# Side-chain replacements in a nanobody directed at UPF0250 protein E8K88_15000

The nanobody covered a surface of strands, bordered by helix and loops, on UPF0250 protein E8K88_15000 from Comamonadaceae. Structures were modelled, and every effect on binding was a computational judgement of the predicted interface, not a measurement.

Target sequence: MTEQNTPQNSNDNPLDSVIEYPLDFPIKVMGLKSEEFLAAVKEIANKHDPEFDEATIELRDSREGKYQSVTITILATSRDHLDGIYRELTAHPLSKMVF

Starting nanobody: QVQLVETGGGLVQPGGSLKLSCAASGSDVVLFHMGWYRQAPGKQRELVATMNIYGGSFSEDSVKGRFTISRDNAKNTVYLQMNSLKPEDTAVYYCNAGDYYKINEHYWGQGTQVTVSS

Here is the predicted structure of the unmutated complex.
Amino acid sequence: MTEQNTPQNSNDNPLDSVIEYPLDFPIKVMGLKSEEFLAAVKEIANKHDPEFDEATIELRDSREGKYQSVTITILATSRDHLDGIYRELTAHPLSKMVF
Amino acid sequence: QVQLVETGGGLVQPGGSLKLSCAASGSDVVLFHMGWYRQAPGKQRELVATMNIYGGSFSEDSVKGRFTISRDNAKNTVYLQMNSLKPEDTAVYYCNAGDYYKINEHYWGQGTQVTVSS
């Protein structure tokens, strides 16, 4: 008998099976458009990747200008590293969604 | 490559509910940021709800609390539960899959019509 629905839920991050670290990993963060939001994303990126290059940031506004998506590309060195970045971006009050 | 097929649209009265399905083939939905978009006549396509590869979700303010995105990995299918429907929800609803790494690469279904009218 297998309990396929419970312990295997800890494997719901498919990246465990396809990623070879280290690699440059793009992360898109969406929030209400503001200079504070952009600054927060930059701060988190620099914290987790000391060689983060702000020149690689891609910005896209929603059609109405309400939301802004900020794409950062960071050098992810391990699953724990990537999860830590993702967790901090997700937890930030100005962040609406992380991709 | 992933192919997406939406089903579940139809005509419903205001206040009603529908559940849309997006069946994927060619790849596992868990490798994609999944989303639902809609396009009403004469309007641009707009984001409705998304679910990232980590299971986190977002819903646009106009549908928050009424629409819920979910995923069934065993069926390789993503859903949009639509409750308390309003006439302004009338649109063609499209499923979208965004690649987890090439984040500008998107795949779209053909769309399914939702009409909210008495």

Numbering ran sequentially along each chain, without an antibody scheme. Replaced residues belonged to the binder and their contact partners to the target. Each mutant was built on and compared with the reference, the best design so far.

## Asparagine 52 to aspartate, glycine 56 to serine, phenylalanine 58 to tyrosine

In CDR2, Asn52 hydrogen-bonded to the target's Val98 backbone, Gly56 grazed Met97, and Phe58 lay against Met30, Tyr67, Lys96 and Met97. The mutant ranked far worse and could not be placed confidently. Aspartate lacks asparagine's donor group, which may have broken the backbone bond.

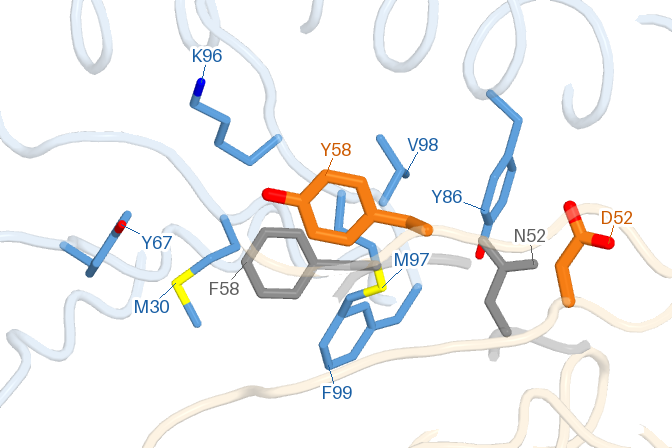
Replacements at binder positions 52 and 58 near target Met30, Met97 and Val98, with old side chains gray, new ones orange and target residues blue. Only one of the repeated predictions is pictured each time, with dashes for its possible hydrogen bonds; some don't hold up in repeat predictions, and the text doesn't count them.

## Glycine 56 to threonine, tyrosine 100 to histidine

Gly56 skimmed target Met97, while Tyr100 in CDR3 touched Leu15 and Val18. Predicted binding was reduced. No reliable pose emerged, though the more polar histidine perhaps suited these aliphatic partners poorly.

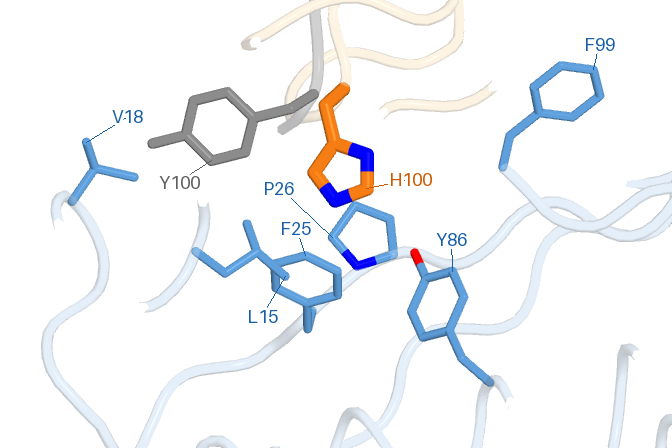
Tyrosine 100 to histidine near target Leu15 and Val18.

## Leucine 31 to proline, histidine 33 to lysine, serine 57 to asparagine

In CDR1, Leu31 brushed target Pro14 and His33 rested on Phe99; Ser57 grazed Met97. This combination ranked far worse, with an uncertain pose. Proline may have distorted the loop, or lysine brought charge onto a nonpolar patch.

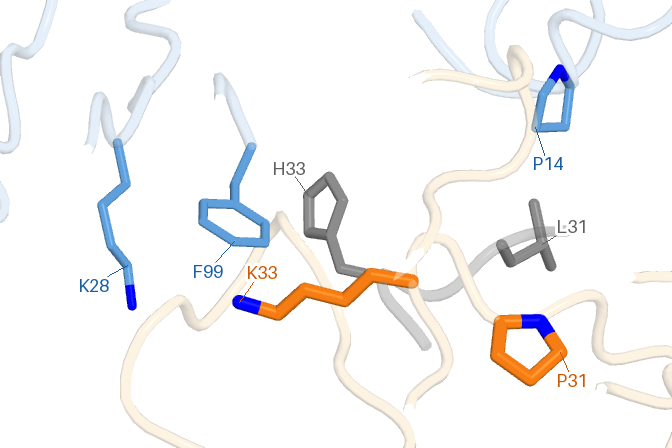
Leucine 31 to proline and histidine 33 to lysine, overlaid on the earlier pose near target Pro14 and Phe99.

## Valine 29 to serine, histidine 33 to valine, tyrosine 101 to glycine

Val29 had no steady partner, His33 touched target Phe99, and Tyr101 covered Leu23, Phe25 and Pro26 while hydrogen-bonding to the Asp24 backbone. Predicted binding was improved, and this became the reference.

In a shifted pose, Ser29 reached Pro14, Val33 retained Phe99 and Gly101 made only glancing contacts. Binder Phe32 and Tyr100 gained target Tyr86, and Phe32 also Phe99. Removing bulk may have let the loops settle onto these rings.

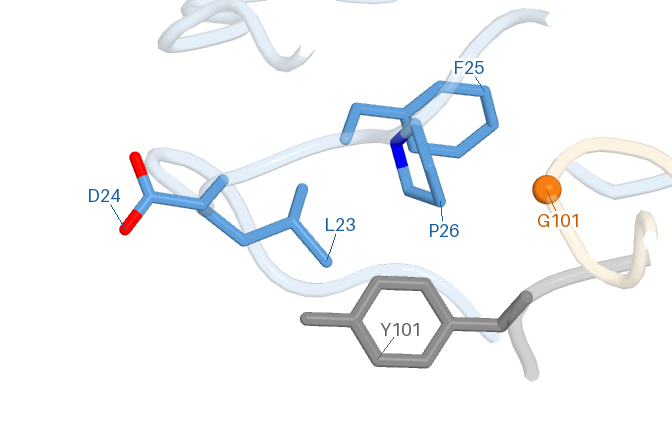
Tyrosine 101 to glycine beside target Leu23, Asp24, Phe25 and Pro26.

## Tyrosine 100 to phenylalanine, isoleucine 103 to leucine

Tyr100 lay against target Leu15, Phe25 and Tyr86, and Ile103 against Pro26 and Lys28. The pair ranked better and was carried forward.

The pose moved again: Phe100 met Phe25, Arg79, Leu82 and Tyr86, Leu103 turned to Leu23, and binder Asn104 gained Phe25. Losing the hydroxyl may have suited this largely hydrophobic site, although neither replacement was tested alone.

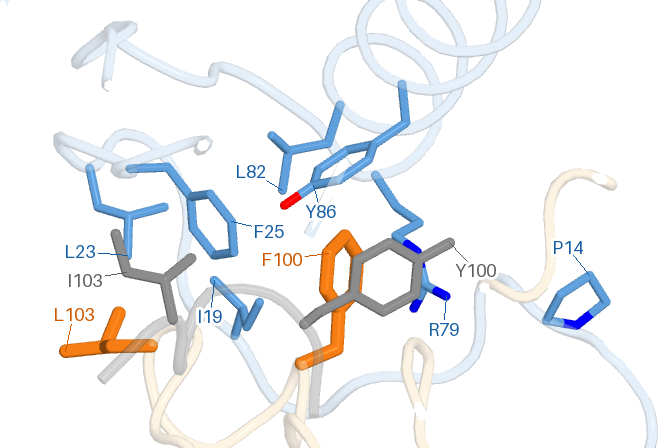
Tyrosine 100 to phenylalanine and isoleucine 103 to leucine near target Leu23, Phe25, Leu82 and Tyr86.

## Serine 29 to lysine, phenylalanine 58 to valine, asparagine 104 to tryptophan

Ser29 now lacked a steady partner, Phe58 touched target Met30, Tyr67 and Met97, and Asn104 contacted Phe25 and hydrogen-bonded to the Pro26 backbone. Predicted binding was sharply reduced, leaving no dependable pose. Tryptophan may have been too bulky beside that strand.

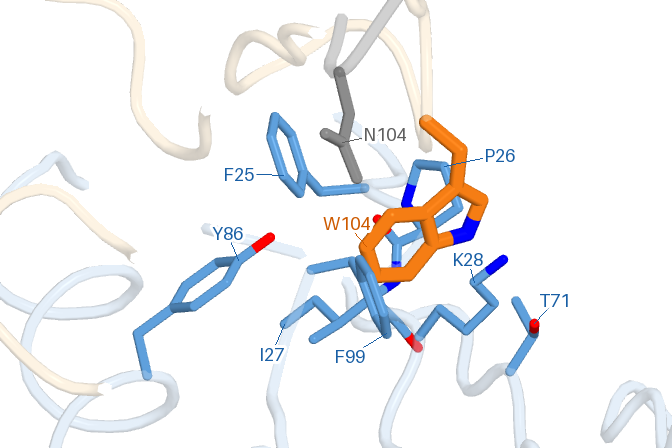
Asparagine 104 to tryptophan, overlaid on the earlier pose near target Phe25 and Pro26.

## Aspartate 28 to threonine, glycine 98 to arginine

Neither binder residue had a steady contact. The mutant ranked worse. Thr28 reached target Pro14 and Arg98 grazed Tyr86 and Phe99, but binder Tyr54 no longer packed against Asp83, nor Asn104 against Phe25. The long arginine possibly disturbed established packing.

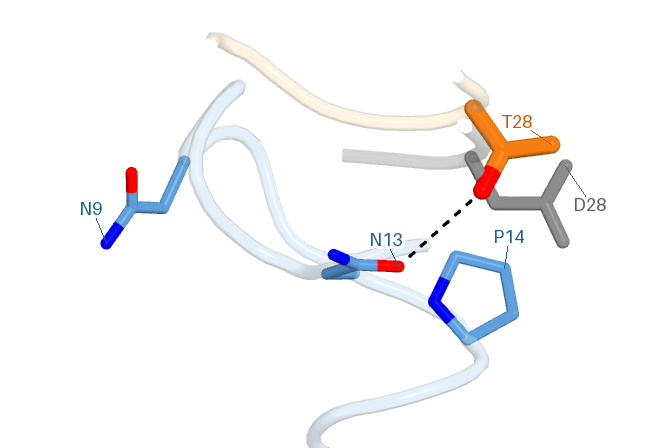
Aspartate 28 to threonine near target Asn13 and Pro14.

## Aspartate 28 to alanine, glycine 56 to aspartate, phenylalanine 58 to methionine

Asp28 had no regular partner, Gly56 skimmed target Thr90 and Met97, and Phe58 touched Met30, Tyr67 and Met97. The result ranked far worse.

Ala28 brushed Gln8, and Met58 kept its predecessor's partners. Asp56 hydrogen-bonded to Thr90 in a shifted pose, while binder Asn52 lost its bond there and Tyr54 left Arg87 and Thr90. The added side chain may have displaced its neighbours from the helix.

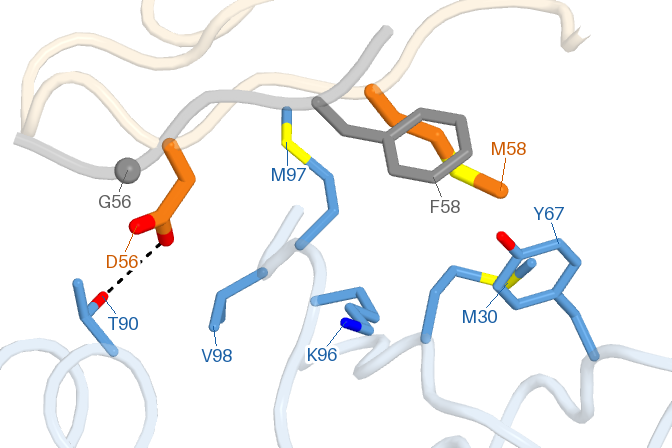
Glycine 56 to aspartate and phenylalanine 58 to methionine near target Met30, Thr90 and Met97.

## Phenylalanine 32 to asparagine, threonine 50 to leucine, aspartate 99 to leucine

Phe32 rested on target Tyr86 and Phe99, Thr50 touched Met97 and Phe99, and binder Asp99 had no steady partner. Predicted binding was improved, making this the reference.

With the pose adjusted, Asn32 hydrogen-bonded to the Val98 backbone, Leu50 kept both partners and Leu99 stayed uninvolved. Binder Val33 gained Met97, and Phe100 exchanged Arg79 for Leu15. An amide at the strand backbone and a greasier neighbour for its side chains plausibly worked together.

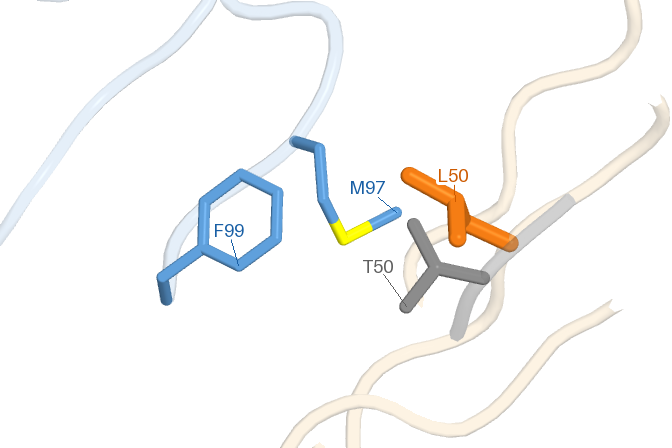
Threonine 50 to leucine against target Met97 and Phe99.

## Leucine 50 to tyrosine, tyrosine 54 to threonine

Leu50 covered target Met97 and Phe99; Tyr54 lay along Asp83, Tyr86 and Arg87, hydrogen-bonding to Asp83. The pair ranked far worse and gave no trustworthy pose. Crowding at position 50 or lost helix coverage at 54 could have been responsible.

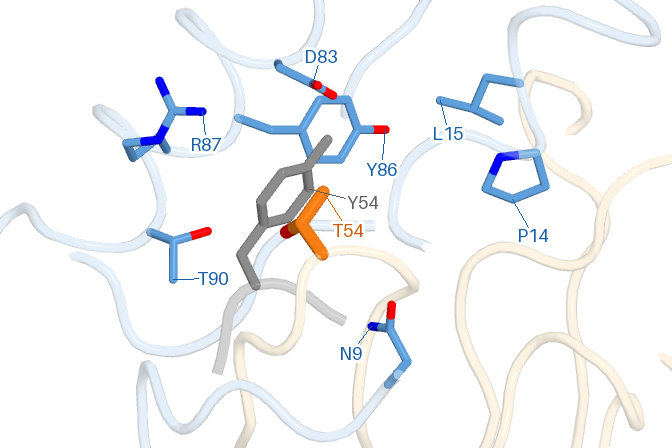
Tyrosine 54 to threonine near target Asp83, Tyr86 and Arg87.

## Asparagine 32 to methionine, methionine 51 to tyrosine, tyrosine 54 to glutamine

Asn32 bonded to the target's Val98 backbone, Met51 grazed Met97, and Tyr54 covered the helix. Predicted binding was greatly reduced, with placement unresolved. Losing both the amide at 32 and the ring at 54 was a plausible cause.

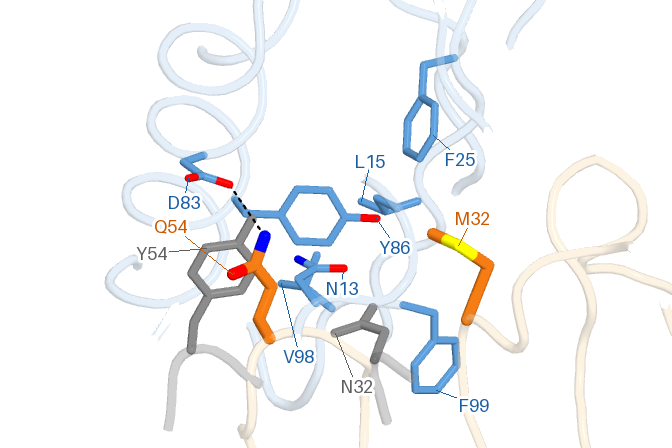
Asparagine 32 to methionine and tyrosine 54 to glutamine near target Asp83, Tyr86 and Val98.

## Aspartate 28 to glycine, asparagine 32 to tyrosine, asparagine 52 to glutamate

Asp28 made no steady contact. Both asparagines hydrogen-bonded to the target's Val98 backbone, and Asn52 also bonded to Thr90 and touched Met97. This mutant ranked far worse, without a credible pose, perhaps because both amides were removed together.

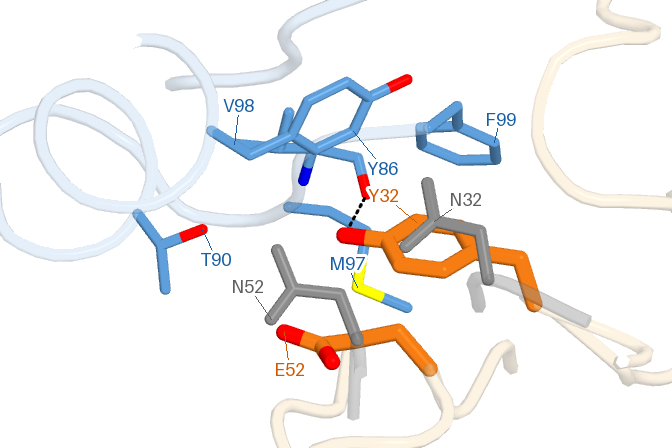
Asparagine 32 to tyrosine and asparagine 52 to glutamate near target Thr90 and Val98.

## Aspartate 28 to threonine, leucine 50 to threonine, asparagine 104 to proline

Of these, only Leu50 had steady partners, target Met97 and Phe99. Predicted binding was reduced. Thr50 retained both, and Thr28 and Pro104 gained none, but the pose shifted, costing Asn32 its backbone bond and Val33 its Met97 contact. Leucine may have supported that arrangement.

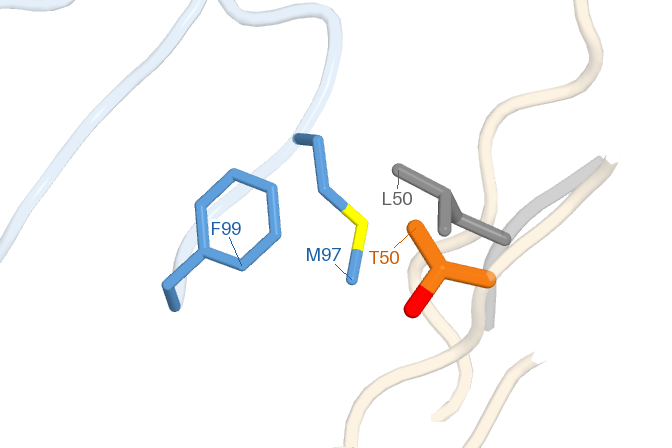
Leucine 50 to threonine beside target Met97 and Phe99.

## Valine 30 to isoleucine, asparagine 32 to phenylalanine, leucine 103 to alanine

Val30 touched target Pro14, Asn32 bonded to the Val98 backbone, and Leu103 covered Pro26, Lys28 and Phe99. The mutant ranked far worse.

Ile30 lost Pro14, Phe32 returned to Tyr86 and Phe99, and Ala103 gave up Pro26 while its backbone hydrogen-bonded to Lys28. New framework contacts with target Arg63 and Met30 apparently failed to offset the missing amide and thinner packing.

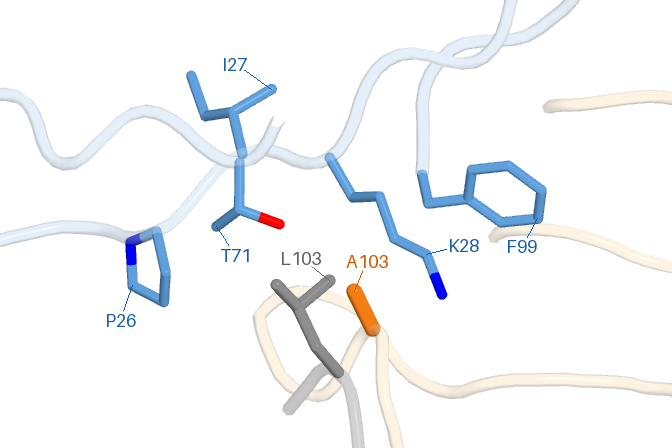
Leucine 103 to alanine near target Pro26, Lys28 and Phe99.

## Valine 30 to asparagine, phenylalanine 58 to leucine, phenylalanine 100 to arginine

Val30 touched target Pro14; Phe58 met Met30, Tyr67 and Lys96; Phe100 met Leu15, Phe25 and Tyr86. Predicted binding was essentially unchanged, so the reference stayed.

Asn30 lost contact and Leu58 touched only Met97. Arg100 kept Phe25 and Tyr86 and formed a salt bridge with Asp83, which possibly offset those losses.

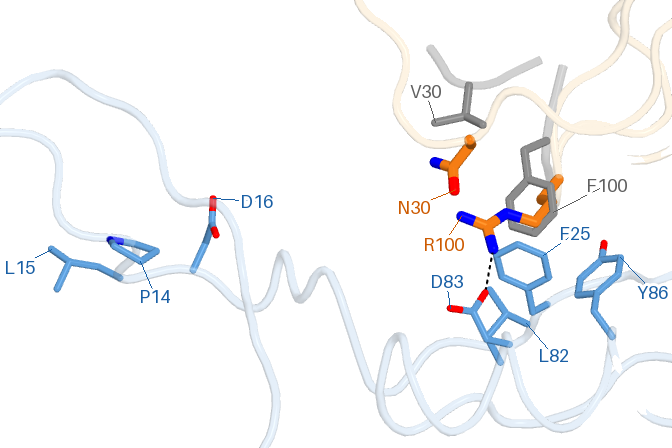
Valine 30 to asparagine and phenylalanine 100 to arginine near target Pro14, Phe25, Asp83 and Tyr86.

## Valine 30, tyrosine 54 and leucine 103, each to phenylalanine

Val30 touched target Pro14, Tyr54 covered the helix and bonded to Asp83, and Leu103 contacted Pro26, Lys28 and Phe99. The mutant ranked about level and was not adopted.

In a shifted pose, binder Phe30 reached Asp16, Ser17 and Ile19, while Phe103 added Ile27 and Thr71. Phe54 lost the hydrogen bond but kept the helix packing and added Thr90, suggesting that the ring mattered more than the hydroxyl.

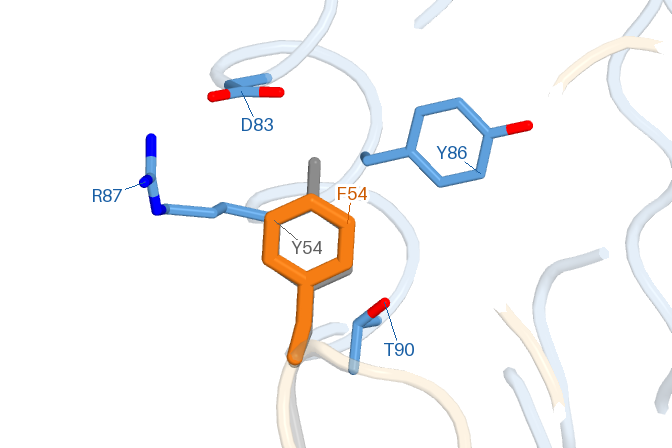
Tyrosine 54 to phenylalanine near target Asp83, Tyr86 and Arg87, with the old binder overlaid on the new pose.

## Tyrosine 54 to methionine, phenylalanine 58 to tyrosine, phenylalanine 100 to glycine

Tyr54 lay along the target helix, Phe58 on Met30, Tyr67 and Lys96, and Phe100 on Leu15, Phe25 and Tyr86. Predicted binding was severely reduced, and no pose was convincing. Removing two rings that touched Tyr86 was a likely cause.

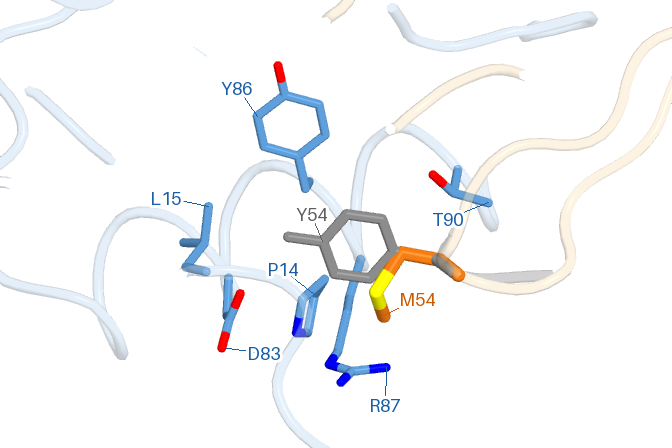
Tyrosine 54 to methionine, overlaid on the earlier pose near target Asp83, Tyr86 and Arg87.

## Serine 27 to leucine, phenylalanine 58 to glutamate

Ser27 had no steady partner, whereas Phe58 touched target Met30, Tyr67 and Lys96. The ranking was about the same, and the reference was retained. Leu27 grazed Leu15, which binder Val30 also reached, and Glu58 kept only Lys96. The ring at 58 thus seemed dispensable here.

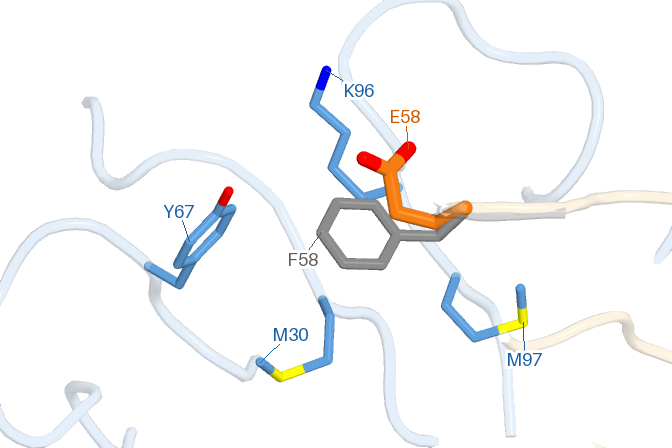
Phenylalanine 58 to glutamate near target Met30, Tyr67 and Lys96.

## Final design and preferences of the target

The best design was the mutant that introduced Asn32, Leu50 and Leu99, retaining the earlier Ser29, Val33, Gly101, Phe100 and Leu103. It ranked far better than the start, with a confidently predicted interface.

Final nanobody: QVQLVETGGGLVQPGGSLKLSCAASGSDSVLNVMGWYRQAPGKQRELVALMNIYGGSFSEDSVKGRFTISRDNAKNTVYLQMNSLKPEDTAVYYCNAGLFGKLNEHYWGQGTQVTVSS

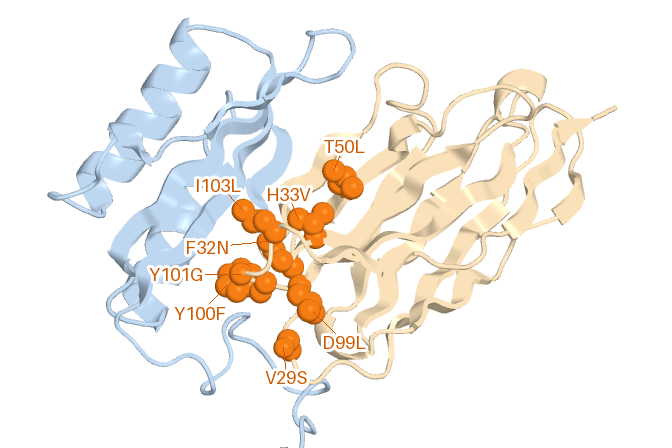
The final complex, with the target pale blue, the binder pale orange and side chains differing from the start as orange spheres.

Because replacements came in groups, individual preferences remained inferences. The predictions favored asparagines at binder positions 32 and 52 for the target's Val98 backbone, and aliphatic side chains at 33 and 50 over Met97 and Phe99. They favored an aromatic ring at 54 along Asp83, Tyr86 and Arg87, phenylalanine or possibly arginine at 100 against Phe25 and Tyr86, and a sizeable hydrophobic residue at 103 over Pro26 and Lys28.

Positions 30 and 58 appeared more tolerant, although both mutants with Tyr58 ranked far worse. The predictions argued against acids at 52, nonaromatic residues at 54, any side chain at 56, a return to bulky hydrophobes at 32, and stripping 100 or 103 to glycine or alanine.